Engineer: The surface to be covered is a patch of strands and flanking loops on vitellogenin-1, a yolk protein of Caenorhabditis elegans. The binder is an antibody Fv.

The target sequence: SVCKVQKNQIRTFDDVLYNTPLTTCYSLIAKDCSEEPTFAVLSKKTEKNSEEMIIKVIRGEQEIVAQLQNEEIRVKVDGKKILSEDYSAHQIERLGESDIVIELPEGEVRFDGYTIKTQLPSYSRKNQLCGLCGNNDDESTNEFYTSDNTETKDIEEFHRSYLLKNEECE

The starting heavy chain (HC) and light chain (LC): VH: EVQLVQSGAEVKKPGSSVKVSCKASGGTFSSYAISWVRQAPGQGLEWMGVIIPIFGTANYAQKFQGRVTITADESTSTAYMELSSLRSEDTAVYYCARGKYRGSYFDYWGQGTLVTVSS VL: NFMLTQPHSVSESPGKTVTISCTRSSGSIASYYVQWYQQRPGSAPTTVIYEDNQRPSGVPDRFSGSIDSSSNSASLTISGLKTEDEADYYCQSYDSSTHWVVFGGGTKLTVL

Predicted starting complex, target first:
């Protein structure tokens, strides 16, 4: 399954499309919410009215942050800038000047500054997902479970439950 | 530029084991799914199992559970498939194949390794 | 778990269109992606369709894939048939609940 985040819209793993304007605060896009989490994908806007995003991938003990700068993707691993010749050592593949793949323990994230595609392997049984991309349960009727696992039909409540507010973002 | 190169053909006796290698070049190894698929003479493709090297764990088709071991060595970018307790019906061409997404499809295939089991 | 059933052989003349079916025995064909592989004699398979209807780079647009939920089947369609299309074709799907990759039995395409 693929979850796509682009142009203030999300298409979930279960193919549910909805509008959710991301903010300059990180929102949880997708996470392994099992008892032993292996990854988390977060995103925020670079500026309030921009379609350009910053992505953060937490993978094991690593934090990978990527964003488009001067038409080129810049990657930091644990706060250190990584040059493109070192990407493979960090399980990152450069597909073009502004297009990368970040491998997940059981999938991958493709990012070009404007679009986030999170793809997970279909053969994993232990992948209990949460976040704005939904839970990947092959049900399309209602996939909006808040961060406390409460079903809602209110998109704004759903989004707020995955928003990581702090004093420096809005 | 991704290339999967397998070890050479082998002739084995019943009851023995075989270990086939699959060396990847031209891309990231650790995070791709590597599957093993065999094809008996004149028969179709049969999936045996898969590993994602960065996790080091493998999943096997039930038919082969207990007889097959799939491993990976990240330092050499090489996956291995070992099949034990060989029988004549294990005579087949064994392929490795790389899956980029969720292991649900294979974008590159090795050249195949013929394993012949004869008494 | 489930089986993918293909016709054993199909044949058609150059320039015509052929369709190879792939029927899933249980569960919905639409729940998981279907891939198609081409295999010429003595060669390893190569991918001609992935994710139901996508073509890898280098595969001509005369190859197409489709899903029919009403018949619980996938189809590979080859238009403008050429003699080099003569090969075995396999469909493949996946079931995450059982962690199985399943191949169809294969279809021999003959171009007369």
């Amino acid at each position: 399954s693929v979850c796509k985040v682009q142009k203030n819209q999300i298409r979930t793993f279960d193919d549910v499309l909805y509008n959710t304007p991301l903010t300059t605060c990180y929102s949880l896009i997708a996470k392994d919410c099992s008892e032993e989490p292996t990854f988390a994908v977060l995103s925020k806007k670079t500026e309030k009215n921009s379609e350009e995003m910053i992505i953060k991938v937490i993978r094991g003990e690593q934090e990978i942050v990527a964003q488009l700068q001067n038409e080129e993707i810049r990657v930091k691993v644990d706060g250190k800038k990584i040059l493109s010749e070192d990407y493979s050592a960090h399980q990152i593949e450069r597909l073009g000047e502004s297009d990368i793949v970040i491998e997940l323990p059981e999938g991958e994230v493709r990012f070009d500054g404007y679009t986030i595609k999170t793809q997970l392997p279909s053969y994993s049984r232990k992948n209990q997902l949460c976040g704005l991309c939904g839970n990947n349960d092959d049900e399309s009727t209602n996939e909006f479970y808040t961060s406390d696992n409460t079903e809602t039909k209110d998109i704004e409540e759903f989004h707020r439950s995955y928003l990581l507010k702090n004093e420096e973002c809005e | 530029e991704v290339q999967l190169v397998q070890s050479g053909a082998e002739v084995k006796k019943p009851g023995s084991s075989v270990k086939v290698s699959c060396k990847a070049s031209g891309g990231t190894f650790s995070s791709y799914a590597i599957s093993w698929v065999r094809q008996a003479p004149g028969q179709g493709l049969e999936w045996m199992g898969v590993i994602i090297p960065i996790f080091g764990t493998a999943n096997y088709a039930q038919k082969f559970q207990g007889r097959v071991t799939i491993t990976a060595d990240e330092s050499t970018s090489t996956a291995y498939m070992e099949l034990s307790s060989l029988r004549s019906e294990d005579t087949a061409v064994y392929y490795c194949a790389r899956g980029k997404y969720r292991g649900s499809y294979f974008d590159y295939w090795g050249q195949g390794t013929l394993v012949t089991v004869s008494s | 778990n489930f089986m993918l059933t293909q016709p054993h052989s199909v044949s058609e003349s150059p320039g015509k269109t052929v369709t190879i079916s792939c029927t899933r025995s249980s569960g919905s064909i639409a729940s998981y992606y279907v891939q198609w592989y081409q295999q010429r004699p003595g060669s390893a398979p190569t991918t001609v369709i992935y994710e139901d209807n996508q073509r890898p780079s280098g595969v001509p647009d005369r190859f197409s894939g489709s899903i029919d939920s009403s018949s619980n089947s996938a189809s590979l369609t080859i238009s403008g048939l050429k003699t080099e299309d003569e090969a075995d074709y396999y469909c493949q799907s996946y079931d995450s609940s059982t962690h199985w990759v399943v191949f169809g039995g294969g279809t021999k395409l003959t171009v007369l």

Analyst: All structures and binding effects here are computed, so they may be mistaken. Numbering is sequential along each chain, and residues without HC or LC belong to the target. The starting design, which has no reliable pose, is our incumbent, the best so far.

Engineer: What do HC S31N and HC I54M do?

Analyst: Predicted affinity is unchanged. With an amide in CDR-H1 and a more flexible hydrophobic side chain in CDR-H2, the antibody still has no definite placement.

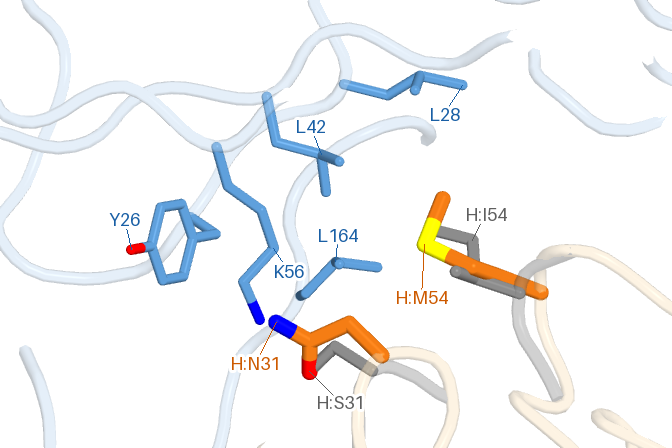
HC S31N and HC I54M near Y26, L42 and K56, with old side chains gray, new ones orange and target residues blue. Dashes in these pictures mark polar contacts in a single prediction; the text counts only contacts that most of the models share.

Engineer: And LC Y32N?

Analyst: It is equally poor by the score. Trading this CDR-L1 ring for a small amide does not by itself establish a pose.

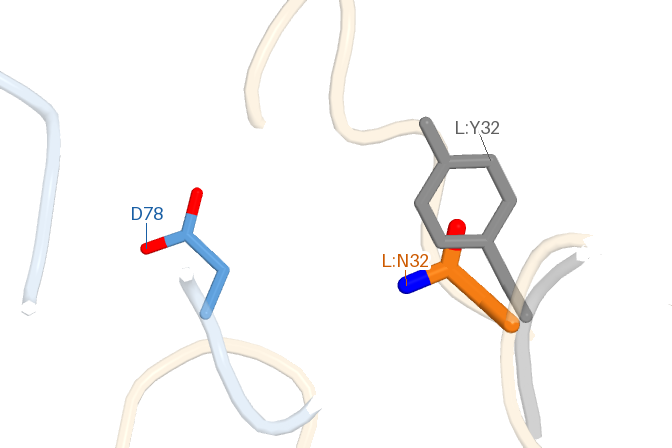
LC Y32N with target D78.

Engineer: What about HC S31N with HC K100R?

Analyst: The calculation has no preference between it and the start. Arginine keeps the positive charge in CDR-H3, and the placement stays uncertain.

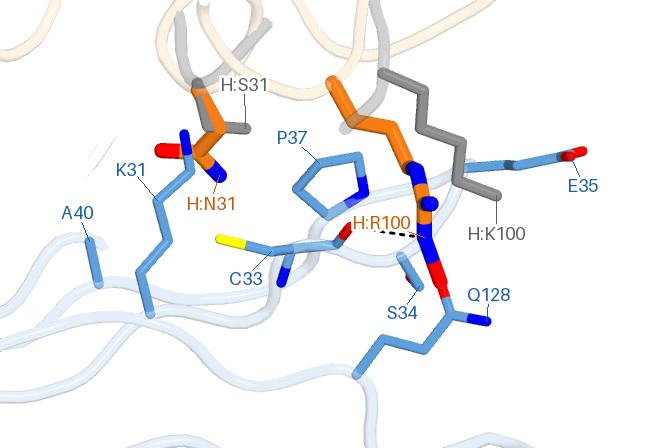
HC S31N and HC K100R with target K31, E35 and P37.

Engineer: Suppose HC I52M accompanies LC Y32N?

Analyst: Predicted affinity increases greatly, and this variant becomes the incumbent. A pose emerges in which HC M52, in CDR-H2, lies against I58 and E63, while LC N32 grazes K80. Since LC Y32N alone changes nothing, methionine matters in this background, perhaps by flexing to fit the strands. Whether it would suffice alone is unknown.

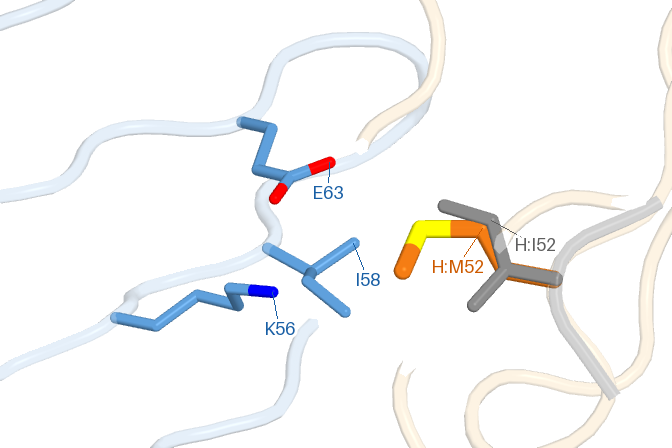
HC I52M with target K56, I58 and E63.

Engineer: How about HC F55E, HC K100Y and HC G103R?

Analyst: That variant is strongly disfavored by the calculation, and its pose is unreliable. In the incumbent, HC F55 nestles among P37, T38, F39, A40, I58 and G60, a largely nonpolar site that probably suits a carboxylate poorly. Tyrosine cannot keep the salt bridge from HC K100 to E168, and arginine adds bulk where HC G103 has no lasting contact. Any of these could be responsible.

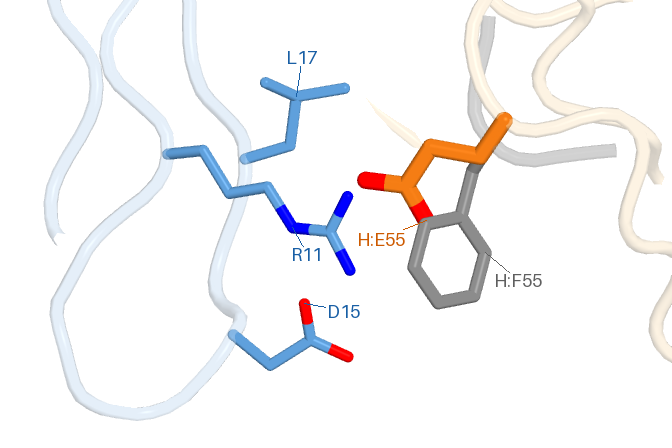
HC F55E with target R11, D15 and L17.

Engineer: What follows from HC S31N, HC M52V and LC N32Y?

Analyst: Predicted affinity is far lower, with no dependable pose. The variant replaces the serine that hydrogen-bonds to N166, shortens the side chain against I58 and E63, and restores the light-chain ring. Their effects cannot be separated.

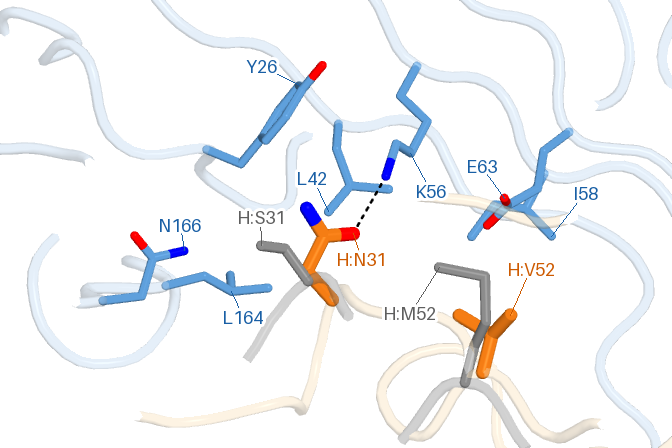
HC S31N and HC M52V with target I58, E63 and N166.

Engineer: And HC S31T, HC M52I and LC N32Y?

Analyst: This is expected to be a much weaker binder. Threonine keeps a hydroxyl and isoleucine stays hydrophobic, yet the contacts with N166, I58 and E63 can no longer be assigned. Apart from HC T31, this is the starting sequence again.

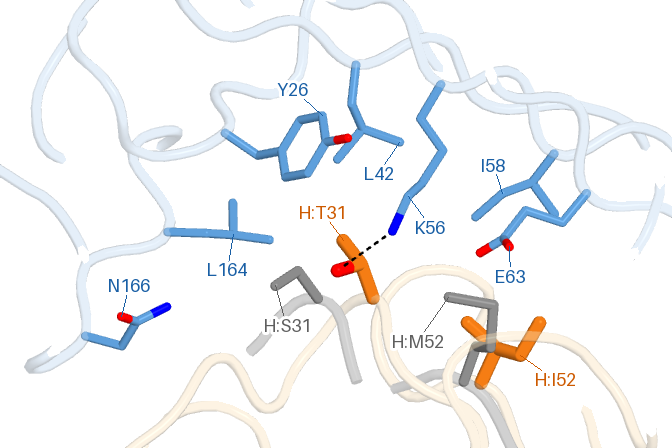
HC S31T and HC M52I with target I58, E63 and N166.

Engineer: What about just HC S31N and LC N32Y?

Analyst: It is far inferior by the score. Keeping HC M52 does not preserve the pose. LC N32Y recurs in these three losses, suggesting that asparagine is preferable, although its marginal contact with K80 doesn't explain why, and HC S31 changes each time too.

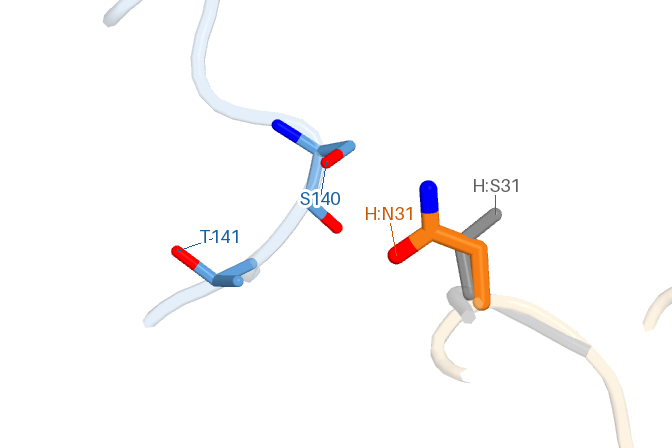
HC S31N with target S140 and T141.

Engineer: How do HC S31N, HC M52I and HC T57K fare?

Analyst: They are strongly favored by the calculation, giving a new incumbent. HC N31 exchanges serine's hydrogen bond to N166 for a backbone hydrogen bond to K56 and contact with L164. HC I52 still meets I58 and E63, so methionine is dispensable here. HC K57, like the threonine, only brushes P37. Elsewhere, HC I54 gains L42 and HC N59 gains E61, while HC K100 loses its salt bridge. Better overall packing may explain the gain, but no single mutation can claim it.

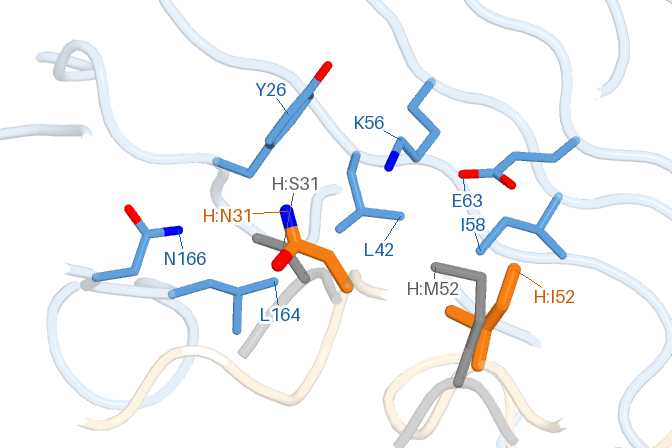
HC S31N and HC M52I with target K56, I58, E63 and L164.

Engineer: What happens with HC N59Y and HC R98Y?

Analyst: Predicted affinity decreases sharply, and the placement becomes uncertain. HC R98 forms a salt bridge with E167 that tyrosine cannot reproduce, and a ring may crowd the spot where HC N59 meets E61.

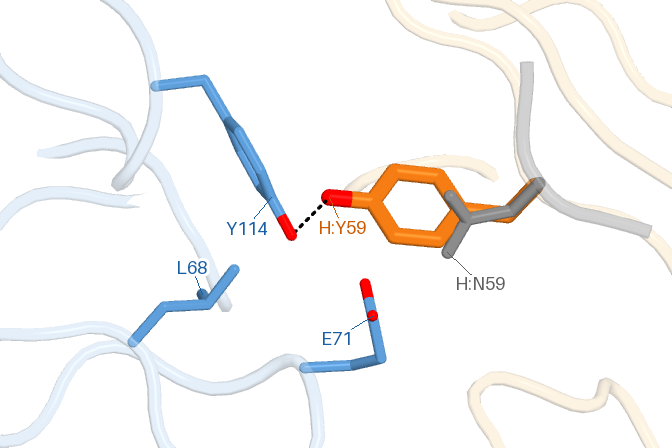
HC N59Y with target L68, E71 and Y114.

Engineer: And HC K57T with HC K100R?

Analyst: By the score, that variant is far inferior, and it lacks a trustworthy pose. HC K57 only skims P37, as HC K100 does K56 and E63, so these contacts don't explain so large a loss.

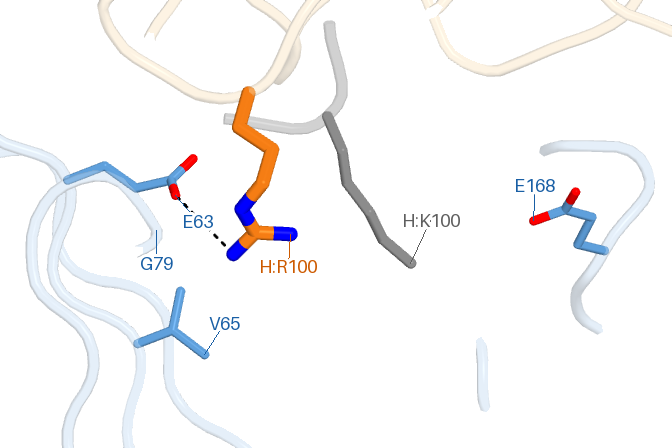
HC K100R with target E63, V65 and E168.

Engineer: What of HC N31D with HC Y105A?

Analyst: Predicted affinity is lower. HC D31 keeps L164 and swaps the backbone hydrogen bond to K56 for a salt bridge. Neither HC Y105 nor its replacement steadily touches the target, but the ring might support the loops. Some contacts appear elsewhere, while HC S30 loses L164, HC Y32 loses E168 and HC N59 loses E61.

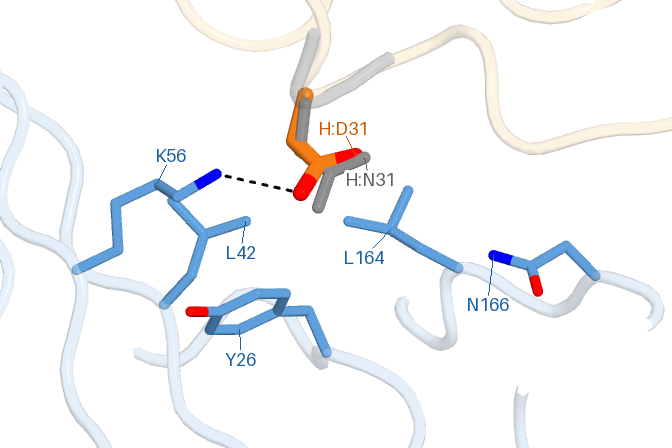
HC N31D with target Y26, K56 and L164.

Engineer: And HC T28P with HC N31D?

Analyst: This is expected to be a much stronger binder, and it becomes the incumbent. HC D31 keeps L164 and the backbone hydrogen bond to K56, adding the K56 salt bridge and contact with Y26. HC P28 retains threonine's contact with N166 and also reaches E168, possibly while stiffening CDR-H1. The backbone of HC G27 now bonds to E167, and HC K57 pairs with E36. Aspartate thus appears in both a loss and a gain, so the accompanying mutation matters.

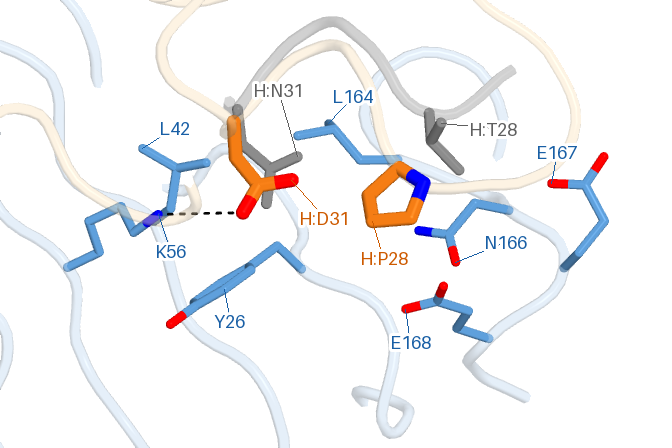
HC T28P and HC N31D with target Y26, K56, N166 and E168.

Engineer: What about HC I54M, HC F55Y and LC S31W?

Analyst: The combination is heavily disfavored by the calculation, although it holds a pose. HC M54 keeps L42 but trades L28 for L164. HC Y55 adds hydrogen bonds to the backbone of P37 and G60, while losing T38. LC W31 retains serine's backbone bond to K80. Elsewhere, HC D31 loses Y26, HC N59 loses E61 and HC Y101 loses E63. The new hydrogen bonds may not repay the disturbed packing.

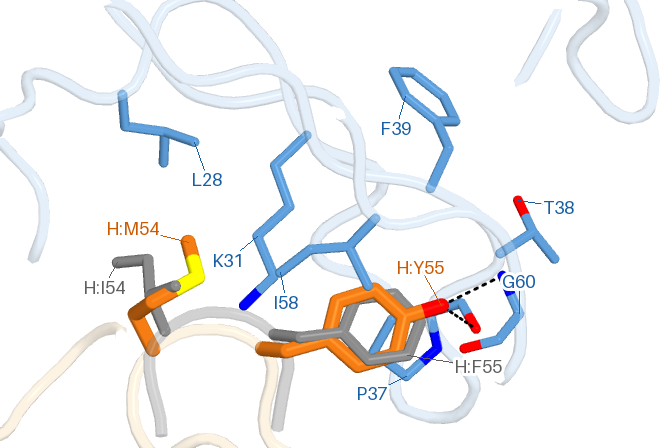
HC I54M and HC F55Y with target L28, K31, P37 and G60.

Engineer: Which design is best overall?

Analyst: The one carrying HC T28P, HC S31D, HC T57K and LC Y32N, whose predicted affinity is far higher than the start's.

Its sequence: VH: EVQLVQSGAEVKKPGSSVKVSCKASGGPFSDYAISWVRQAPGQGLEWMGVIIPIFGKANYAQKFQGRVTITADESTSTAYMELSSLRSEDTAVYYCARGKYRGSYFDYWGQGTLVTVSS VL: NFMLTQPHSVSESPGKTVTISCTRSSGSIASNYVQWYQQRPGSAPTTVIYEDNQRPSGVPDRFSGSIDSSSNSASLTISGLKTEDEADYYCQSYDSSTHWVVFGGGTKLTVL

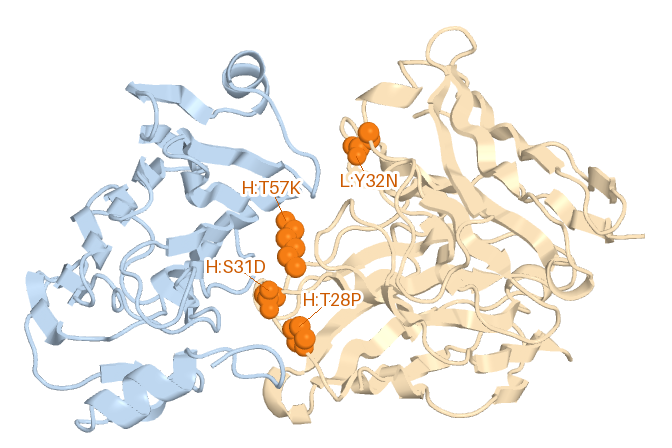
The final complex, with the target pale blue, the binder pale orange and side chains that differ from the start as orange spheres.

Engineer: So what does this target want from a binder?

Analyst: The predictions favor a hydrophobic CDR-H2, with HC I52 against I58, HC I54 against L28 and L42, and HC F55 among P37, F39 and I58. Around it they favor complementary charges, HC D31 for K56 and HC K57 for E36, along with HC P28 beside N166 and E168. HC Y101 lays a ring against V65 and K76, HC R102 hydrogen-bonds to the backbone of G60 and E61, and the light chain holds D78 and K80, with the small LC N32 retained.

They disfavor combinations that put charge at HC 55, alter HC 54 and HC 55 together, restore LC Y32, or replace HC R98, HC K100 or HC Y105. Each of those cautions comes from mutations made together, so none is established for a single position.